# A Minibinder Against a Cyanobacterial (2Fe-2S)-Binding Protein

The surface covered by this binder had two contrasting parts: a helical stretch bearing a tryptophan, a leucine and threonines, and a run of arginines and lysines passing from a helix into a loop. It belonged to a (2Fe-2S)-binding protein from Cyanophyceae, and the sequence used may be a single domain. All structures and binding outcomes here were computed, and none were measured.

Target sequence: MANIKFVNEDLEIVAADGANLRMKALENKVDVYKTWGKLTNCGGYGQCGTCIVEVVEGMENLSPPTETEKRKLRKKPDSYRLACQVQVNGEVSIKTKP

Starting minibinder, 82 residues: SDETYDDVMFDYADRANPILERAVKRFKARGDEEKIKRVEAFFMREHRGIMAAYNEKSPVAALRRKVDETIDRMERFVEALQ

Here is the predicted structure of the unmutated complex.
């Protein structure tokens, strides 16, 4: 079981191991997109880079960064992930819209 | 320079977001759904042009130039709507 805490929303949810972070956020009404991303997002396929989140704690409990994430986030802090590319396998704290 | 497509596209998103956000907030505060729709339609039209250039694998410098021109058009469009 994976506990996902959304810091900005003060919400904690429980998900099955391997859950997609973007899908769980959206299912629980957690908004991962800034205004631009709401208009233009790619539907979670990683093409646009608009689902960016910050991992506050628990990076070790997430799937490794994908090649898409490494390429798109190369100039961003190490704590940044693309929610559409992340599988959650344990406890994690996430900050949306960093 | 070793600027990549992803560098350009992130910069584009970072510059477009505040322009769109200000316009949407302005017209939402006035209840002007018609102007919100016009802003969103214009931004999507410009965005499709950027994506076409991206998908055609234009040179990175050409994509950067198109992004700069698009941001300028977005700013001018929003300013003209008042």
């Amino acid at each position: 079981m994976a506990n996902i805490k959304f810091v900005n929303e003060d919400l904690e949810i429980v998900a099955a191991d391997g859950a997609n972070l973007r899908m769980k956020a959206l299912e629980n009404k957690v908004d991962v997109y800034k205004t631009w991303g709401k208009l233009t997002n790619c539907g979670g396929y990683g093409q646009c880079g608009t689902c960016i989140v910050e991992v506050v704690e628990g990076m070790e409990n997430l799937s490794p960064p994908t090649e898409t994430e490494k390429r798109k986030l190369r100039k961003k802090p190490d704590s940044y992930r693309l929610a559409c590319q992340v599988q959650v396998n344990g406890e994690v704290s996430i900050k949306t819209k960093p | 320079s070793d600027e990549t497509y992803d560098d350009v596209m992130f910069d584009y998103a970072d510059r477009a977001n505040p322009i769109l956000e200000r316009a949407v907030k302005r017209f939402k505060a006035r209840g002007d759904e018609e102007k919100i729709k016009r802003v969103e339609a214009f931004f999507m039209r410009e965005h499709r042009g950027i994506m076409a250039a991206y998908n055609e694998k234009s040179p990175v410098a050409a994509l950067r130039r198109k992004v700069d021109e698009t941001i300028d058009r977005m700013e001018r469009f929003v300013e003209a709507l008042q």

In the starting model, binder residues Tyr12, Ala16, Asn17 and Leu20 of helix 1, Phe43 and His47 of helix 2, and Met74 of helix 3 surrounded target Trp36. Earlier in helix 1, binder Asp6 and Asp7 formed salt bridges with the basic run, while Phe10 lay against target Gly49, Lys72 and Lys76. Each mutant was made from the baseline, the best design up to that point, and compared with it.

## D7E+A16S+N17E

D7E+A16S+N17E was predicted to give a far poorer binder than the baseline. Binder Asp7 had paired with target Arg74 and Lys75, Ala16 had touched target Trp36, and Asn17 had hydrogen-bonded to the backbone of target Thr35 and Trp36. The mutant could not be placed reliably. A new hydroxyl and charge beside the tryptophan may have been costly to bury, but no swap was isolated.

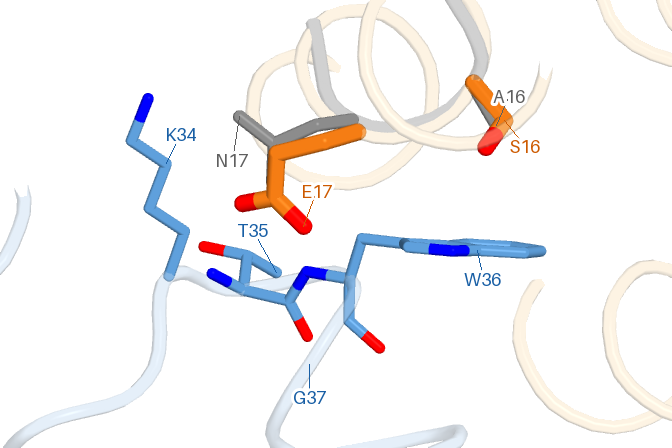
N17E and A16S, laid onto the baseline pose near target Lys34 to Gly37, with old side chains gray, new ones orange and target residues blue. Throughout, dashed lines are the polar contacts of just the one model drawn; only those that persist from model to model count as bonds in the text.

## D7N+Y12N+E21Q

According to the structural model, D7N+Y12N+E21Q greatly decreased binding, leaving no dependable complex. These helix 1 swaps removed the charge behind Asp7's salt bridges, took Tyr12's ring away from target Trp36, and neutralized Glu21, which had hydrogen-bonded to target Thr35. Both parts of the interface may have weakened together.

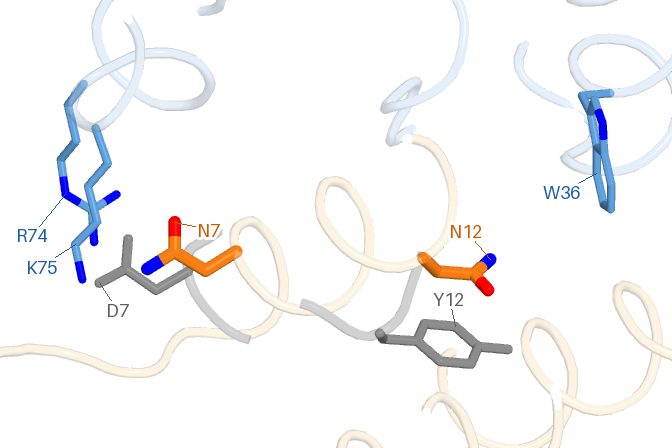
D7N and Y12N with target Trp36, Arg74 and Lys75.

## A13N+N17Q

After A13N+N17Q, the binder showed a large predicted loss in affinity. Binder Ala13 had only grazed target Trp36, while Asn17, a helical turn away, had bonded to its backbone. Both side chains grew, but the mutant's position was too uncertain to show whether crowding was responsible.

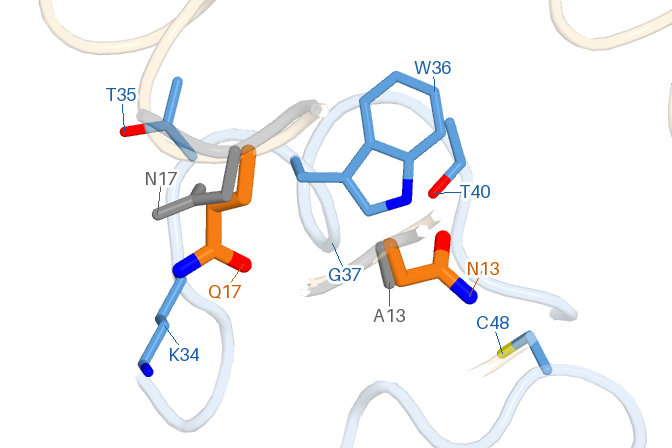
N17Q and A13N, laid onto the baseline pose near target Thr35, Trp36 and Cys48.

## A13N+E40K

When A13N+E40K was introduced, predicted binding improved. Binder Asn13 now rested against target Trp36 and hydrogen-bonded to it and to the backbone of target Cys48, a role suited to an amide, which can both donate and accept. In helix 2, Lys40 touched target Leu39 as Glu40 had. Binder Phe10 lost contact with target Lys72, and binder Leu20 with target Leu39. The new hydrogen bonds plausibly outweighed these losses, although the charge reversal may also have contributed. This mutant became the baseline.

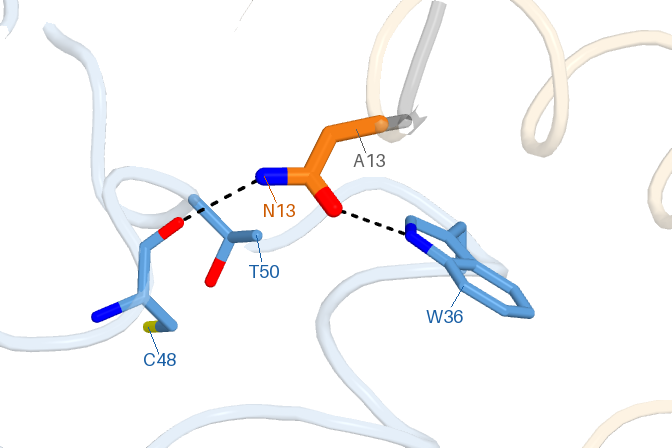
A13N with target Trp36, Cys48 and Thr50.

## N17Q+F43L+R48H

The binder was modified through N17Q+F43L+R48H, and its computed affinity fell steeply. Binder Asn17 and Phe43 had both flanked target Trp36, whereas Arg48 in helix 2 had no lasting target contact. Lengthening the amide and removing the ring may have disturbed the tryptophan's pocket, but no trustworthy complex emerged to confirm it.

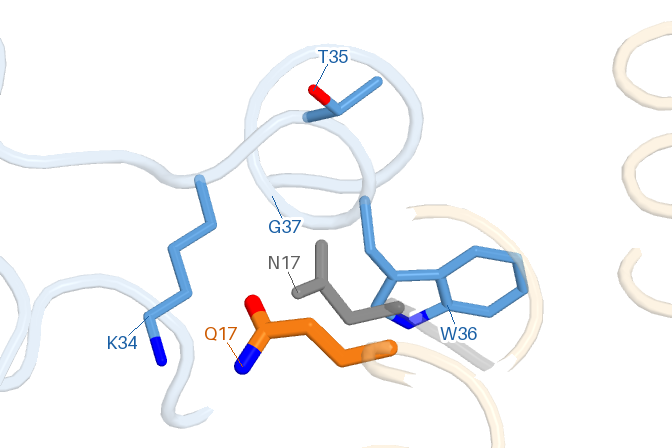
N17Q with target Lys34, Thr35, Trp36 and Gly37.

## N17Q+V24I

Once N17Q+V24I was in the sequence, predicted affinity was much lower, and the binding arrangement was unresolved. Binder Val24, farther along helix 1, had merely brushed target Thr35. The extra methylene at position 17 seemed the likelier difficulty in this baseline, since hydrogen bonds to a backbone demand precise geometry.

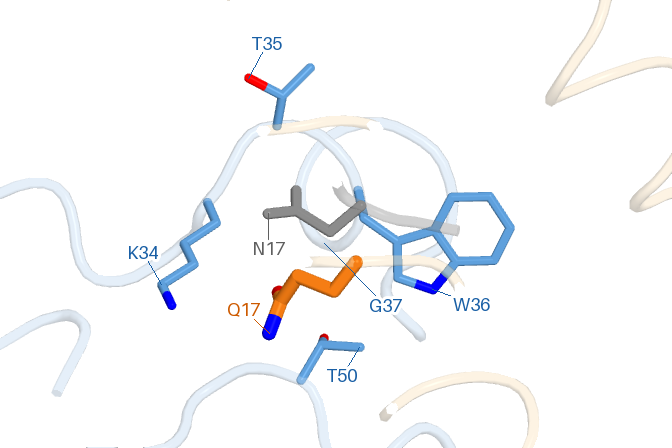
N17Q near target Lys34 to Gly37 and Thr50.

## N17Q+R26Y

With N17Q+R26Y, the binder was expected to be far poorer than the baseline. Binder Arg26 in helix 1 had made no consistent target contact, so Asn17 was the only interface residue replaced. The model offered no reliable new contacts to examine.

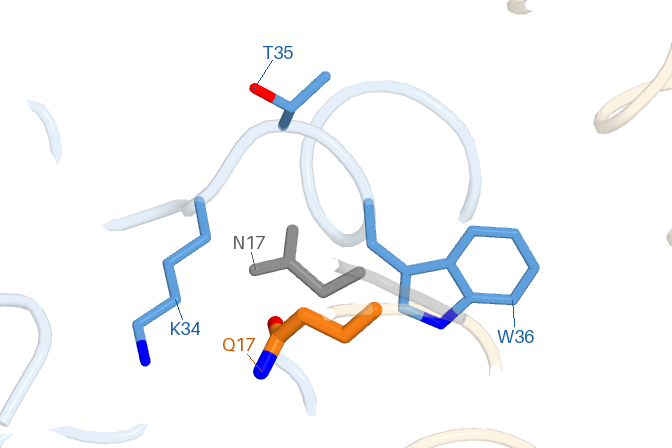
N17Q beside target Lys34, Thr35 and Trp36.

## N17Q+R76A

In the model, N17Q+R76A sharply decreased binding and left the binder's placement uncertain. Binder Arg76 in helix 3 had likewise lacked a steady partner on the target. Repeated losses with different companion swaps suggested that Gln17 fitted poorly in this baseline.

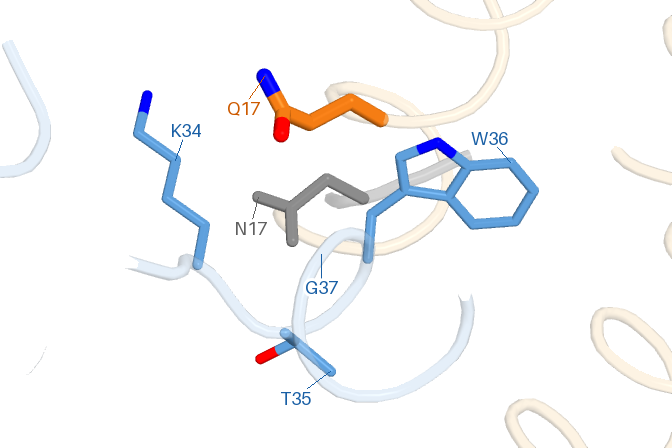
N17Q alongside target Lys34 to Gly37.

## F10M+N17Q+F43L

After F10M+N17Q+F43L, the binder showed a large predicted gain in affinity. Binder Phe10 had lain against target Ile52, Leu73 and Lys76, whereas Met10 met target Gly49, Ile52 and Lys72. Gln17 kept the backbone hydrogen bonds of Asn17, and Leu43 stayed against target Trp36. Binder Asp14 gained a salt bridge with target Lys76, and binder Leu20 regained target Leu39. Binder Asp7 lost its bridge to target Lys75, and Glu21 eased away from target Thr35.

Flexible methionine may have let helix 1 settle so that the longer glutamine fitted. That remained an inference, because the earlier mutant containing N17Q+F43L had also carried R48H, and F10M was never tried alone. All three swaps joined A13N+E40K in the new baseline.

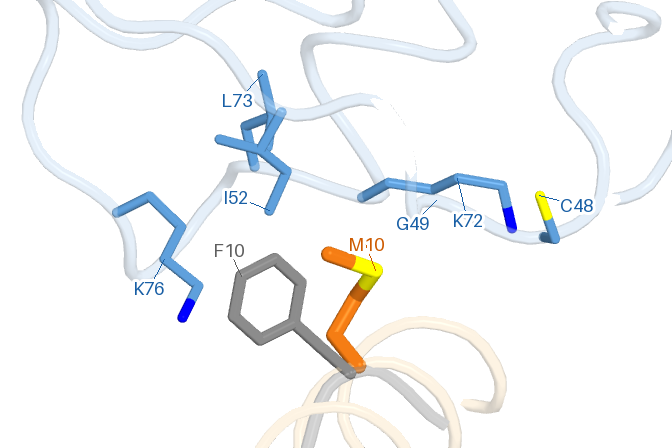
F10M with target Gly49, Ile52, Lys72, Leu73 and Lys76.

## D2N+E56D

When D2N+E56D was introduced, modelled binding held about steady. Binder position 2, in a loop, only skimmed target Arg74 before and after, and position 56 in helix 2 had no stable target contact with either acid. These peripheral swaps were not carried forward.

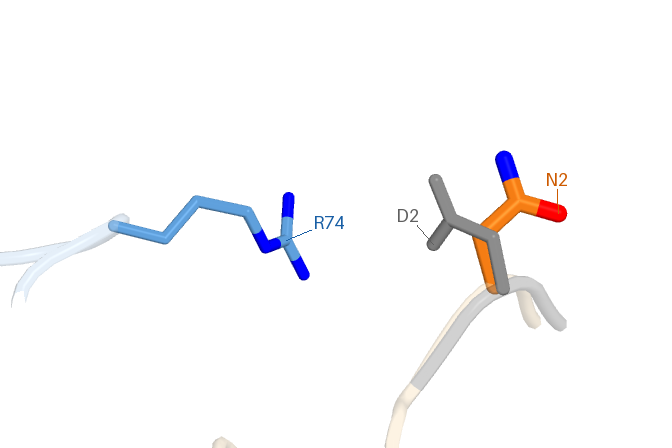
D2N beside target Arg74.

## D7E+D14L+A16F

With the binder modified through D7E+D14L+A16F, predicted affinity fell far below the baseline's, and no credible complex remained. Leucine could not replace binder Asp14's salt bridge to target Lys76, and Glu7 lengthened the acid that had paired with target Arg74. Phenylalanine may also have crowded target Trp36 where Ala16 had fitted. Any of these could have contributed.

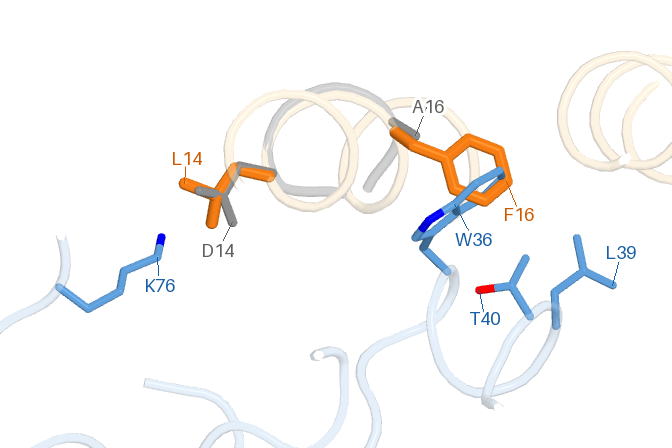
D14L and A16F, laid onto the baseline pose near target Trp36, Leu39, Thr40 and Lys76.

## N13P+Q17E+T70S

Once N13P+Q17E+T70S was in place, computed affinity was lower. Binder Pro13 still touched target Trp36 but lacked Asn13's hydrogen bonds, and proline tends to strain a helix. Glu17 retained the backbone bonds, added a hydrogen bond to target Thr35, and leaned on that residue instead of Trp36. Binder Leu43 gained contact with target Leu39 and Thr40, while position 70 in helix 3 stayed unengaged. The additions apparently did not repay the losses around the tryptophan.

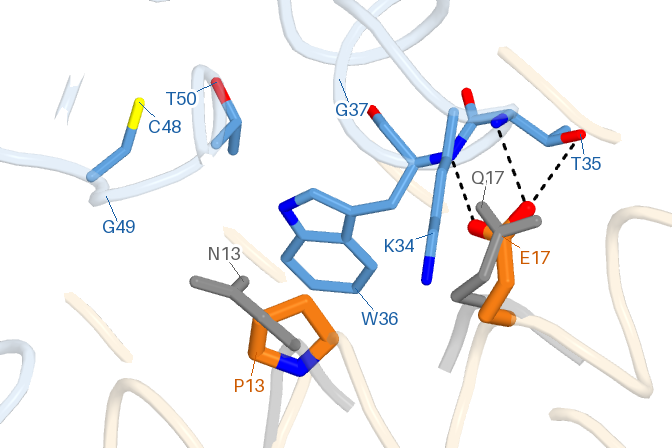
Q17E and N13P with target Lys34, Thr35, Trp36 and Cys48.

## D6Y+H47F

D6Y+H47F was predicted to make a much poorer binder, with no well-defined position on the target. Binder Asp6 had formed salt bridges with target Arg71 and Lys72, which tyrosine could not supply. Binder His47 had met target Trp36 and Thr40, where a wholly nonpolar ring may have been less suitable. The two effects could not be separated.

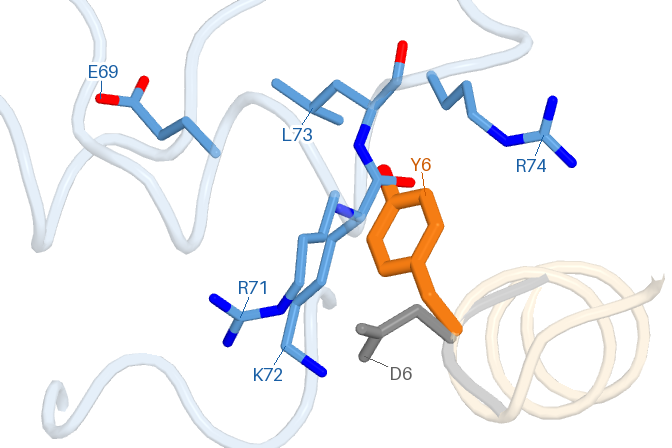
D6Y, laid onto the baseline pose near target Glu69, Arg71, Lys72 and Arg74.

## D6E+M10H+M44L

According to the model, D6E+M10H+M44L strongly decreased binding. The swaps lengthened the binder's acid facing target Arg71 and Lys72, put a polar ring where Met10 had met target Ile52, and introduced branching where Met44 had touched target Leu39. Shape may have mattered even where charge or hydrophobicity was conserved, but the complex was too uncertain to tell.

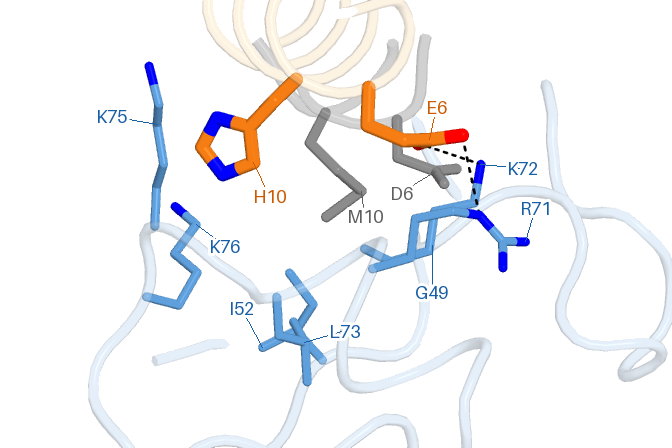
M10H and D6E with target Gly49, Ile52, Arg71 and Lys72.

## M10D+E21Q

After M10D+E21Q, the binder showed a large loss in expected affinity. Binder Asp10 formed a salt bridge with target Arg74 but gave up methionine's contacts with target Gly49, Ile52 and Lys72. Binder Asp7 exchanged close packing with target Lys75 for a salt bridge, Asp6 lost its packing against target Lys72, and Asp14 lost its bridge to target Lys76. Position 21 remained marginal. New charge pairs seemed a poor substitute for a nonpolar fit at position 10.

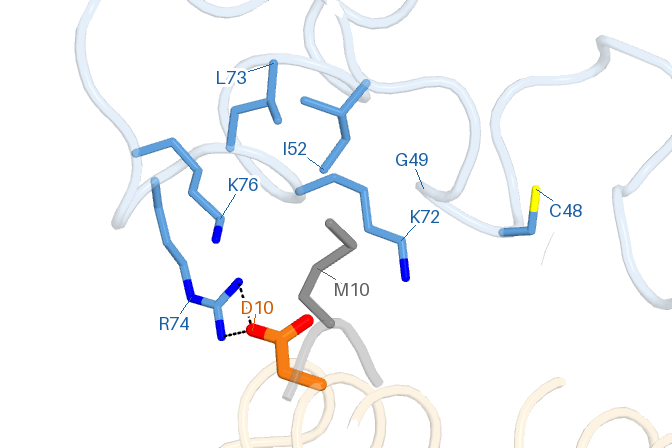
M10D with target Gly49, Ile52, Lys72, Arg74 and Lys76.

## D14E+Q17V+L43A

When D14E+Q17V+L43A entered the baseline, predicted binding declined steeply, and the binder could not be positioned with confidence. Valine lacked the amide with which Gln17 had reached the target backbone, alanine offered target Trp36 less surface than Leu43, and Glu14 lengthened the partner of target Lys76. Each was a plausible cost.

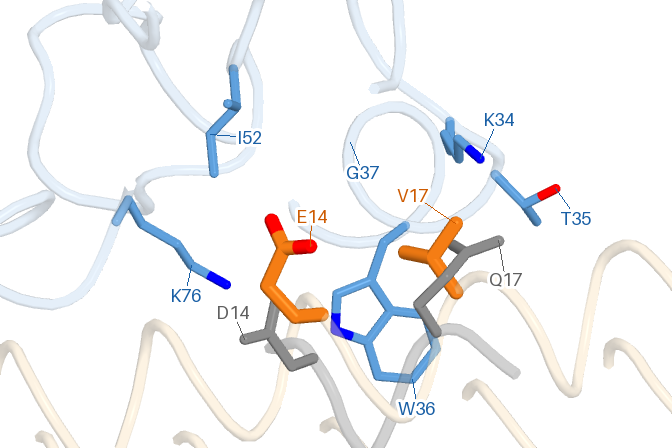
Q17V and D14E with target Lys34, Thr35, Trp36 and Lys76.

## Q17E+A62E+E75M

The binder was altered through Q17E+A62E+E75M, and its modelled affinity fell. Binder Glu17 stayed against target Lys34 and Trp36 and gained a salt bridge to Lys34, but lost the backbone hydrogen bonds. Positions 62 and 75 in helix 3 had no persistent target contact before or after. Glu17 had kept those bonds in N13P+Q17E+T70S, so their loss appeared to depend on context, and the cost of burying a charge may have affected both mutants.

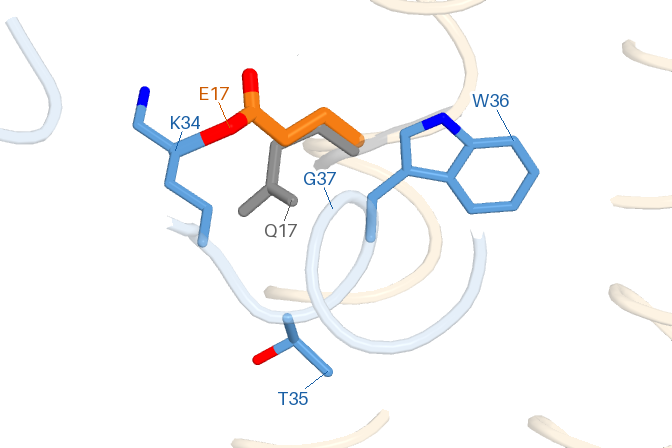
Q17E with target Lys34, Thr35, Trp36 and Gly37.

## The Resulting Design and the Target's Preferences

The best design carried F10M+A13N+N17Q+E40K+F43L. It was predicted to bind far better than the start, with a confidently modelled interface.

Final sequence: SDETYDDVMMDYNDRAQPILERAVKRFKARGDEEKIKRVKAFLMREHRGIMAAYNEKSPVAALRRKVDETIDRMERFVEALQ

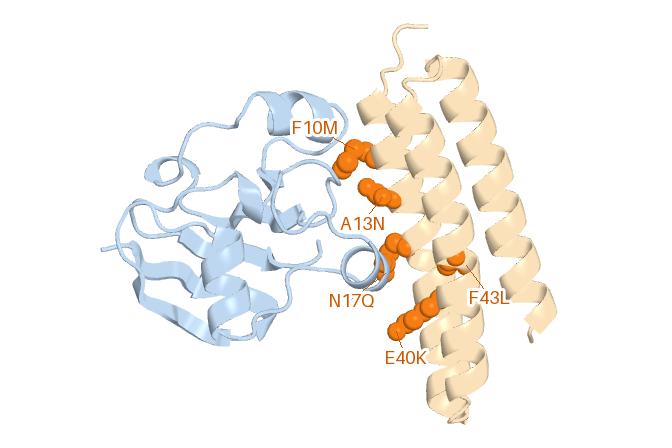
The whole final complex, with the target pale blue, the binder pale orange and side chains that differ from the start as orange spheres.

The predictions favored a binder that enclosed target Trp36 with aromatic and aliphatic side chains: Tyr12, a small Ala16, Leu20, Leu43, His47 and Met74, with Met44 covering target Leu39. They also favored neutral amides reaching the target backbone, from binder Asn13 to target Cys48 and from binder position 17 to target Thr35 and Trp36. Glutamine at 17 was favored only together with Met10 and Leu43, so these residues are best treated as a set. Toward the basic run, the preferred binder set flexible, nonpolar Met10 against target Gly49 and Ile52, flanked by acids: Asp6 for target Arg71 and Lys72, Asp7 for target Arg74, and Asp14 for target Lys76.

The predictions disfavored mutants that removed or lengthened those aspartates, made binder position 10 polar or charged, enlarged Ala16, stripped large side chains from the tryptophan's pocket, or placed proline at 13 or glutamate or valine at 17. Because every mutant combined swaps, these cautions applied more firmly to the combinations than to any single residue.